User: The target is a DUF2913 domain-containing protein from Vibrio: MTIQKDFGYYHQLCDTITHSLLHLLCKVSEQQRFVPVSRRNEILVKYLKPKLNNKQFSIVKKDIKLMIQTARAKGSNLEEKLYLLNEKAKETKIGGLEPLYSLLEYLSDKQGLDSELYRSDATMESDVLYLSEEHLKQDDTSTTSRPAVSIYTRSEQITRIVDDIQRHGSYTAEMKDWNEKTNQAHILLHCAT

The starting design is a 90-residue minibinder: MSEFREEVDPGSIFGLGIRIYDLLRAADRQARRRGEPDPEVEAELLIAMLAFLRLYRRMSRRERDRLLALLFDELGPSWEDYQRDVLRLQ

Co-folded model of the target and the binder:
């Protein structure tokens, strides 16, 4: 299992909302006259309905159904609810995993370090960064993420890895444990903000 | 998705946003390679910006702010796009 599963959902959700709102703004900007909320709802629903039958949107199909149902309620404003939902989804994405994925990609480019989800019963490969899925998924929907993310690794280049993490700048690295005989280390990533 | 961008009317406010973004990238690339701007790229950028502003000025302040945020979300590097571009360099 890759780290990207929950990130993929939030990415698809944000994309769907962003594209719906951009579509609306394109349609509204073409009009010479004021476009009322009921018409804005109709434009959004017309854009969203075909996606219910599109395999590419299967991961967000339930969300799309709820969006369409929202637009059916008298006096509702789907556009405003989409902006609110997008902000929550973006906060989850920004506060959750985007800086971590940036760091992991940087380390892959610089040192050739792969990343995997840590499983307690798995054998650790050399020069692989292992992350805990539980720590990555913890309840951060409306608040800042947990203070630290754990990386477990086995490598002869532990100090170099720590230095590269610091150089990247998204996190401050703390060497929690280091066994020089096994080259195994536990590194804590603290949010730089 | 790439399919969303392919379906966009080039004369729409989003289509013009895409064109401005692409022209800004082209201008930056040419300035780095040649040390001076390309007049054709600058003229095309000015024309696209004027067309964009004609539509943009008709929007409310709230809608303008929202449009710019949405354009940044769509046209700025996403995590998935960054990962795809960087991984191809392996």
């Amino acid at each position: 299992m890759t780290i990207q599963k929950d990130f993929g959902y939030y990415h698809q959700l944000c994309d769907t909302i962003t594209h719906s709102l951009l579509h609306l703004l394109c349609k509204v900007s073409e009009q010479q006259r004021f476009v009322p909320v009921s018409r804005r709802n109709e434009i959004l629903v017309k854009y969203l309905k075909p996606k219910l039958n599109n395999k590419q949107f299967s991961i967000v199909k339930k969300d799309i159904k709820l969006m369409i149902q929202t637009a059916r309620a008298k006096g509702s404003n789907l556009e405003e609810k989409l902006y609110l939902l997008n902000e929550k989804a973006k906060e989850t994405k920004i506060g959750g995993l985007e800086p971590l994925y940036s760091l992991l990609e940087y380390l892959s480019d610089k040192q050739g370090l792969d990343s995997e989800l840590y499983r307690s019963d798995a054998t650790m490969e050399s020069d692989v960064l292992y992350l805990s899925e539980e720590h990555l998924k913890q309840d951060d929907t409306s608040t800042t993420s947990r203070p630290a993310v754990s990386i477990y690794t086995r490598s002869e280049q532990i100090t170099r890895i720590v230095d590269d993490i610091q150089r990247h700048g998204s996190y401050t690295a703390e060497m929690k444990d280091w066994n020089e005989k096994t080259n195994q280390a536990h590194i804590l990533l603290h949010c730089a903000t | 998705m790439s399919e969303f961008r392919e379906e966009v009317d080039p004369g729409s406010i989003f289509g013009l946003g895409i064109r401005i973004y692409d022209l800004l990238r082209a201008a930056d690339r040419q300035a780095r390679r040649r040390g001076e701007p390309d007049p054709e790229v600058e003229a095309e950028l000015l024309i696209a910006m004027l067309a964009f502003l004609r539509l943009y000025r008709r929007m409310s302040r709230r809608e303008r702010d929202r449009l710019l945020a949405l354009l940044f979300d769509e046209l700025g590097p996403s995590w998935e796009d960054y990962q795809r571009d960087v991984l191809r360099l392996q």

Where does it sit?

Advisor: It lies across a mostly helical surface. Target L21, L22, L25, C26 and Y83 form a hydrophobic patch, bordered by H19, R40, E79, E80 and K90. The binder meets it with helix 4, parts of helices 1 and 2, and nearby loops. All structures and binding effects here are model predictions, so experiments might show otherwise.

User: Binder E63, in helix 4, forms a salt bridge with target R40 and lies near target E79. Is E63K an upgrade over the starting design?

Advisor: No, it's predicted to be a large downgrade, with no reliable placement of the binder. Lysine probably turns the attraction to R40 into repulsion.

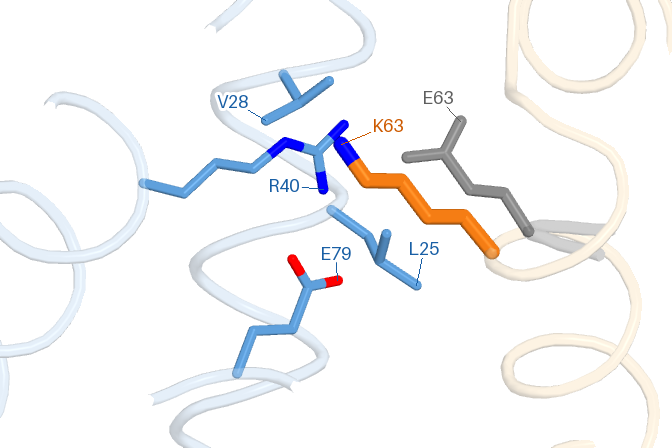
E63K is shown with the old side chain gray, the new one orange, and target L25, V28, R40 and E79 blue. In every panel, a dashed line is a polar contact in that particular model; a bond that most other predictions lack is treated as absent in the text.

User: Binder F4, in helix 1, rests against target H19, L22 and Y47. Does F4D do anything to binding at all?

Advisor: Yes, it greatly weakens predicted binding, and the mutant finds no convincing pose. A short, charged aspartate is probably a poor substitute for a ring covering nonpolar surface.

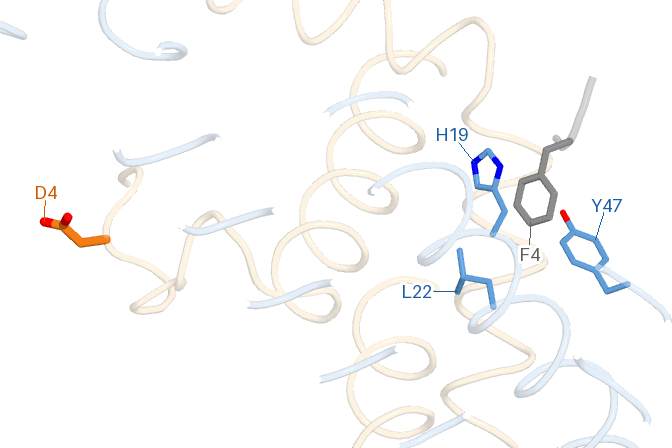
F4D is shown with target H19, L22 and Y47.

User: Is the interaction likely to be reinforced by F4E, which puts a longer acid beside those same target residues?

Advisor: No, it's predicted to be severely undermined. The binder's placement is again uncertain, which suggests that extra reach cannot make up for losing the ring and adding a charge.

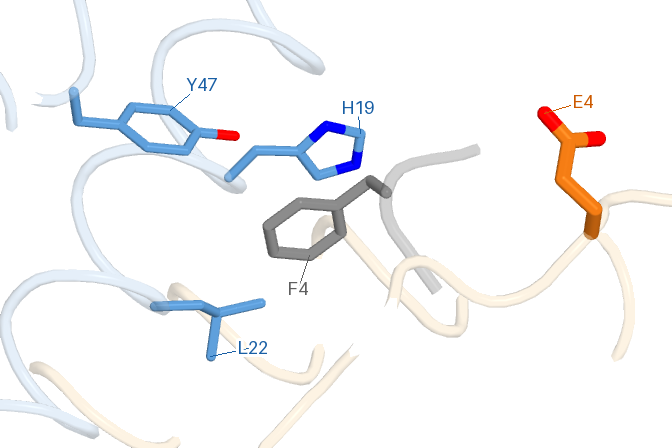
F4E is shown with target H19, L22 and Y47.

User: F4L keeps that contact position hydrophobic. Can you tell me whether it improves or worsens binding?

Advisor: It worsens predicted binding sharply. Leucine retains only target H19 and the binder shifts, parting binder I13 from target C26 and binder E74 from target L22. Hydrophobicity alone seems insufficient, so the ring's size and shape probably matter.

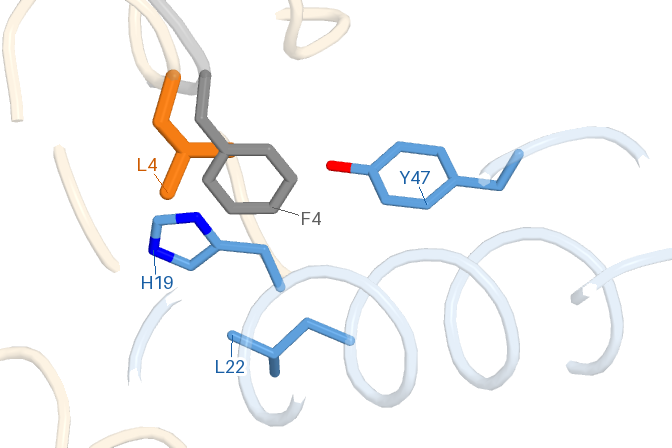
F4L is shown with target H19, L22 and Y47.

User: E63D shortens the binder acid that pairs with target R40. How does it change affinity?

Advisor: It's predicted to raise it, and this mutant becomes the parent sequence for further edits. D63 keeps the R40 bridge, stays near target E79 and now touches target L25. In the shifted pose, binder I13 and M59 both reach target S29. The shorter side chain may let the surfaces settle closer while preserving the charge pair.

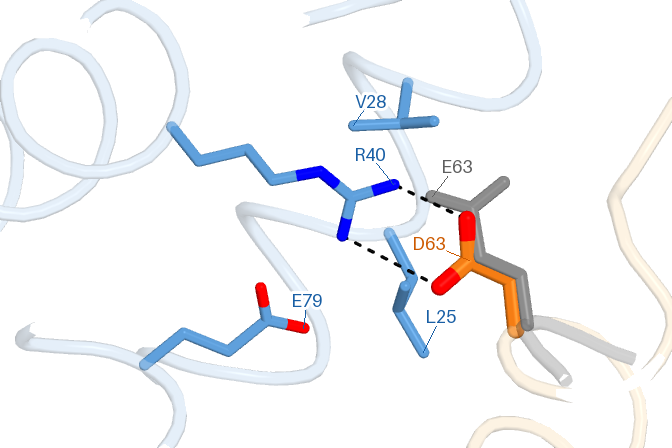
E63D is shown with target L25, V28, R40 and E79.

User: Binder R32, in helix 2, has no lasting contact with the target. Is R32Q an upgrade over the parent sequence?

Advisor: No, it's a predicted sideways move and isn't kept. Glutamine doesn't engage the target either, so the lost charge probably matters little.

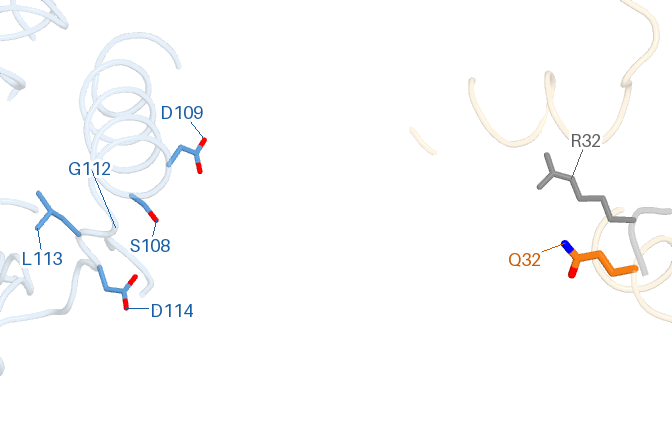
R32Q is shown with target S108, D109, G112, L113 and D114.

User: Binder R66, in helix 4, bridges to target E79 and E80 and leans on target Y83. Does R66E affect binding at all?

Advisor: Yes, it weakens computed binding. Glutamate still touches Y83, but both salt bridges disappear. The pose moves and binder E3 gains a hydrogen bond to target Q56, apparently too little to compensate.

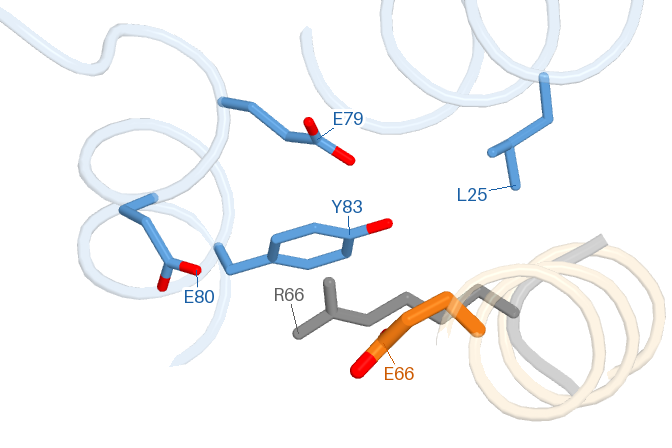
R66E is shown with target L25, E79, E80 and Y83.

User: Is the interaction likely to be reinforced by R32H, at that unengaged helix 2 position?

Advisor: No, it's expected to stay as is. Histidine also finds no steady partner, which may explain the indifference. Binder L55 meets target S29 without evident benefit, and the parent sequence stands.

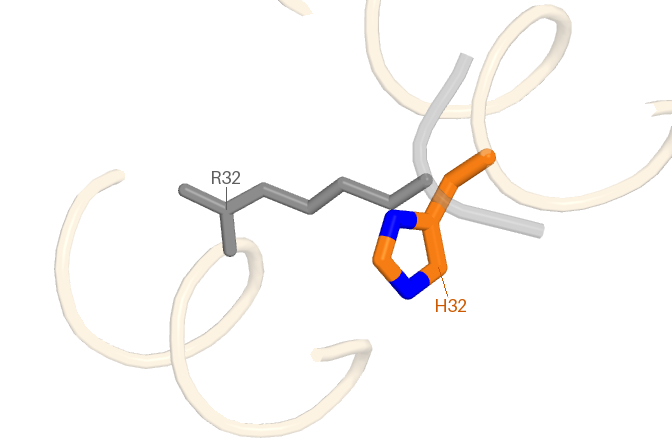
R32H is shown with no target residue near enough to draw.

User: Binder L87, in helix 5, makes no consistent target contact in this parent. Does L87D improve or worsen binding?

Advisor: Neither, as the prediction looks neutral, so leucine stays. Aspartate has no steady contact either. As the pose shifts, binder E3 and R58 form hydrogen bonds to target Q56 and the S29 backbone respectively, while binder L70 leaves target Y83. These changes may offset one another.

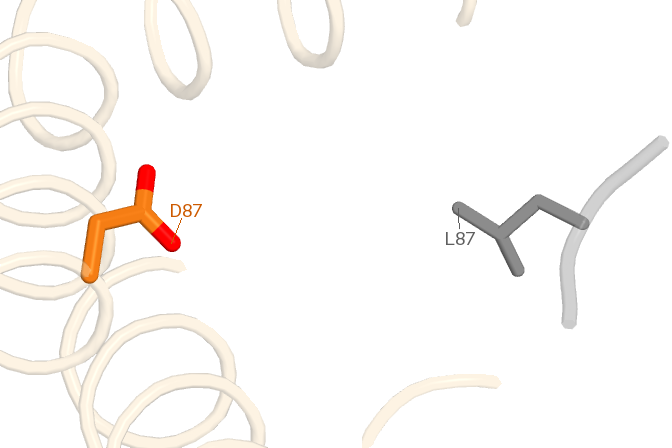
L87D is shown with no target residue near enough to draw.

User: Binder L67, in helix 4, sits against target L25. How does L67D change affinity?

Advisor: It's predicted to lower it drastically, leaving no dependable bound arrangement. Pressing a carboxylate against leucine probably strips away its water without offering a polar partner.

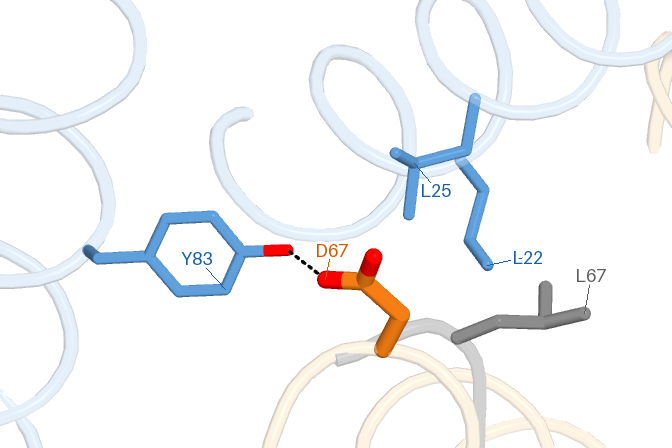
L67D is shown with target L22, L25 and Y83.

User: Binder P77 lies in a loop, without a regular target contact. Is P77Y an upgrade?

Advisor: No, it's modelled as a sideways move and isn't carried forward. The pose adjusts and binder L55 reaches target S29, but the tyrosine seems to find nothing to hold.

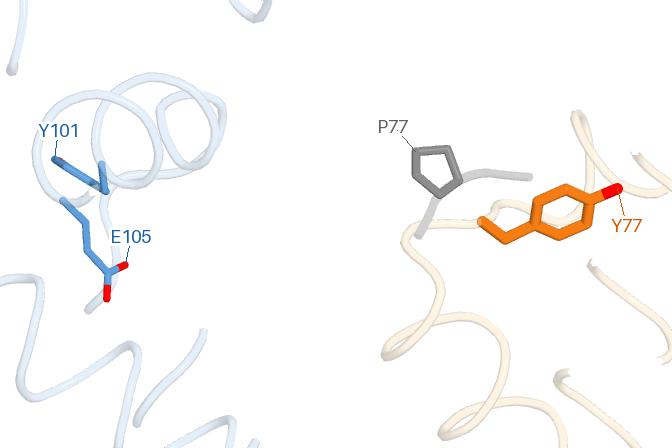
P77Y is shown with target Y101 and E105.

User: Binder F14, in helix 2, touches target L22. Does F14V do anything to binding?

Advisor: Yes, it strengthens predicted binding, making E63D+F14V the parent sequence. Valine touches both target L22 and C26. The binder repositions, with its E3 hydrogen bonding to target Q56 and its Y82 meeting target Y101. A compact hydrophobic group probably fits here more easily than the bulky ring.

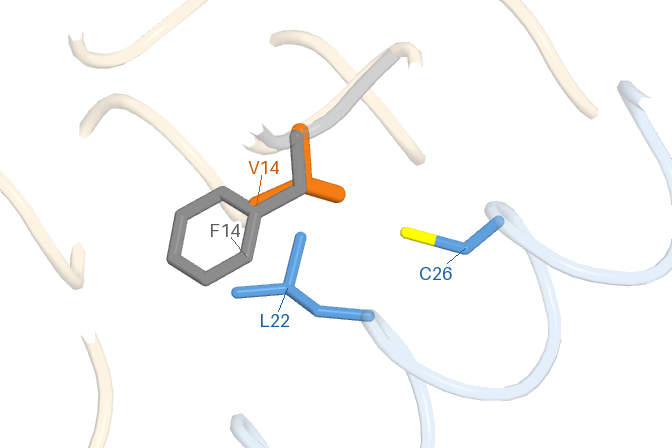
F14V is shown with target L22 and C26.

User: Binder L70, in helix 4, nestles among target T18, L21, L22 and Y83. Is L70F likely to reinforce the interaction?

Advisor: No, it's predicted to undermine it. Phenylalanine loses T18 while keeping the others, and the pose shifts. Binder R62 gains a bridge to target E79, but binder Y82 leaves target Y101. The ring may be too bulky for a hollow that suits leucine.

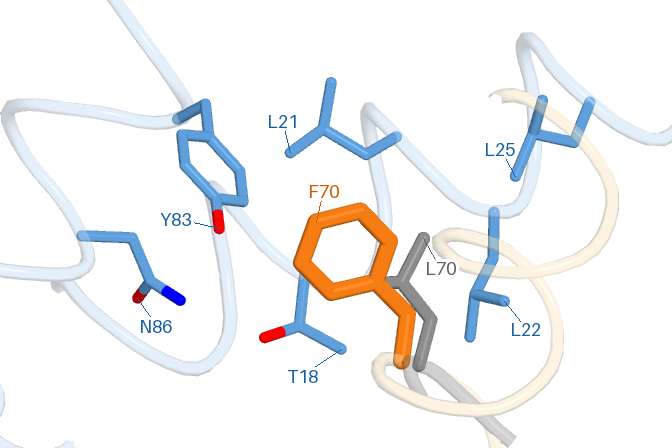
L70F is shown with target T18, L21, L22, L25, Y83 and N86.

User: Binder D81, in helix 5, has no stable target partner. Can you tell me whether D81R improves or worsens binding?

Advisor: Neither, according to the prediction, so it isn't kept. Arginine only grazes target D114, probably too lightly to matter. The shifted pose also brings a hydrogen bond between binder E7 and target Y47.

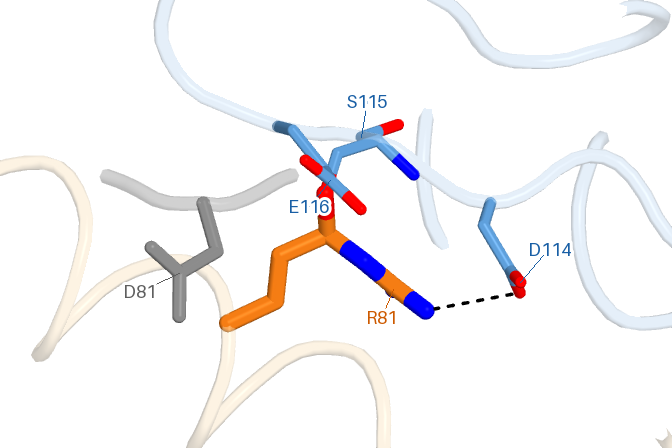
D81R is shown with target D114, S115 and E116.

User: Binder Y82, also in helix 5, lies against target Y101. How does Y82S change affinity?

Advisor: It's expected to leave it about unchanged, and the parent sequence stays. Serine gives up the contact, while a shift lets binder E7 hydrogen bond to target Y47. Either the aromatic contact contributes little or the new bond compensates.

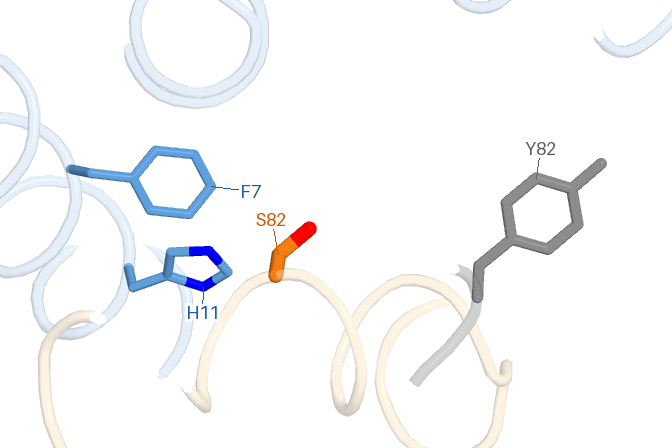
Y82S is shown with target F7 and H11.

User: Binder R58, in helix 3, holds no steady contact with the target. Is R58K an upgrade over the parent sequence?

Advisor: No, it's a sideways move in the prediction, so arginine remains. Lysine is similarly unengaged. The binder shifts, its E7 bonding to target Y47 and its Y82 leaving target Y101, possibly an even trade.

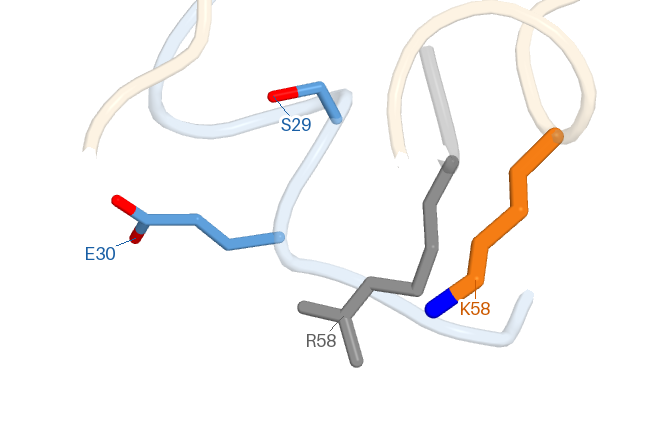
R58K is shown with target S29 and E30.

User: With V14 in place, binder R66 still pairs with target E79 and E80 and touches Y83. Does R66E do anything to binding in this parent?

Advisor: Yes, it weakens predicted binding severely. Glutamate loses both bridges and Y83, lying instead against target L25 and near the like charge of E79. The pose shifts, separating binder I13 from target S29 and binder Y82 from target Y101. Lost attraction probably hurts in both parents, and repulsion and lost packing may add to the cost here.

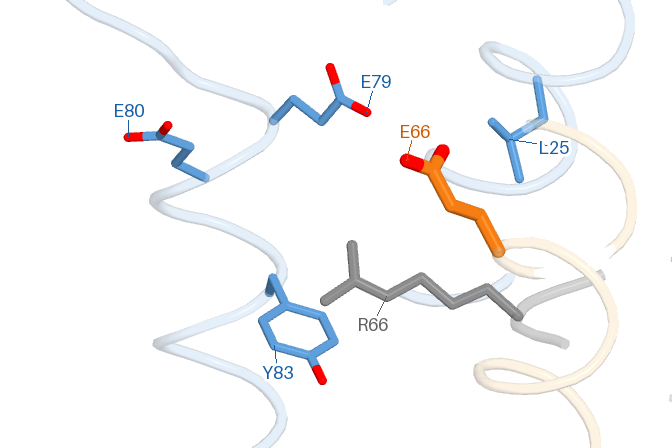
R66E is shown with target L25, E79, E80 and Y83.

User: Binder F4 now rests on target H19 and L22. Is the interaction likely to be reinforced by F4V?

Advisor: No, it's expected to be undermined. Valine keeps only H19, and binder E3 loses its hydrogen bond to target Q56. Like leucine, valine seems unable to span the surface that the ring covers.

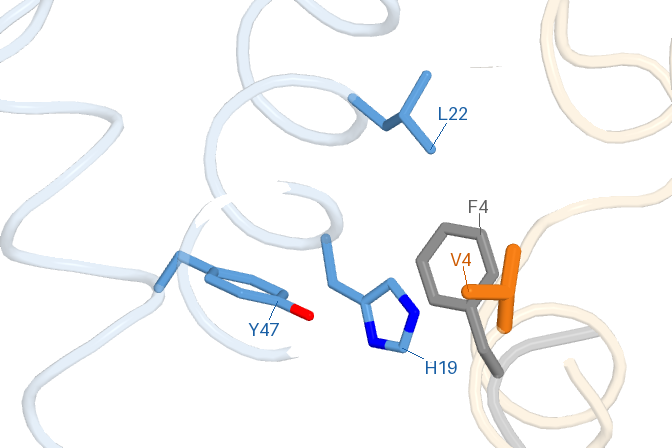
F4V is shown with target H19, L22 and Y47.

User: Which design comes out best overall?

Advisor: E63D+F14V, which is predicted to bind far better than the start, with a confidently modelled interface: MSEFREEVDPGSIVGLGIRIYDLLRAADRQARRRGEPDPEVEAELLIAMLAFLRLYRRMSRRDRDRLLALLFDELGPSWEDYQRDVLRLQ

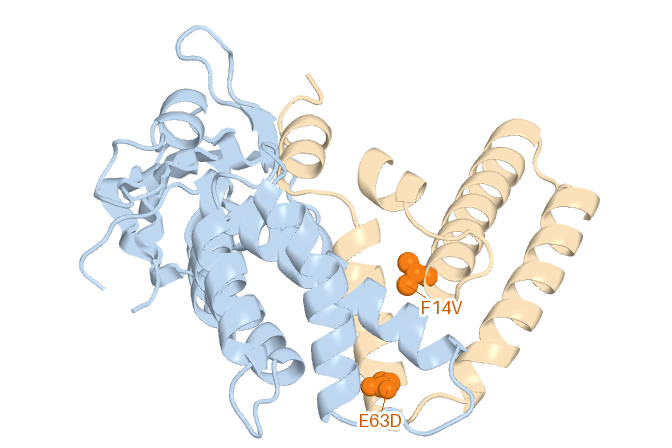
The whole final complex shows the target in pale blue and the binder in pale orange, with the E63D+F14V side chains as orange spheres.

User: What does this target want from a binder?

Advisor: The predictions favor well-fitted hydrophobic side chains over the target's nonpolar patch. That means phenylalanine at binder position 4 against target H19 and L22, compact valine at 14 against L22 and C26, leucine at 67 on L25, and leucine at 70 among T18, L21, L22 and Y83. At the rim they favor complementary charges, with a short acid at binder position 63 for target R40 and arginine at 66 for target E79 and E80.

They argue against reversing either charge, placing acids at binder positions 4 or 67, swapping the ring at 4 for a smaller aliphatic group, or enlarging 70 to phenylalanine. The edits tried at binder positions 32, 58, 77, 81, 82 and 87 make little predicted difference, so fit on the central patch and charge matching around it appear to matter most.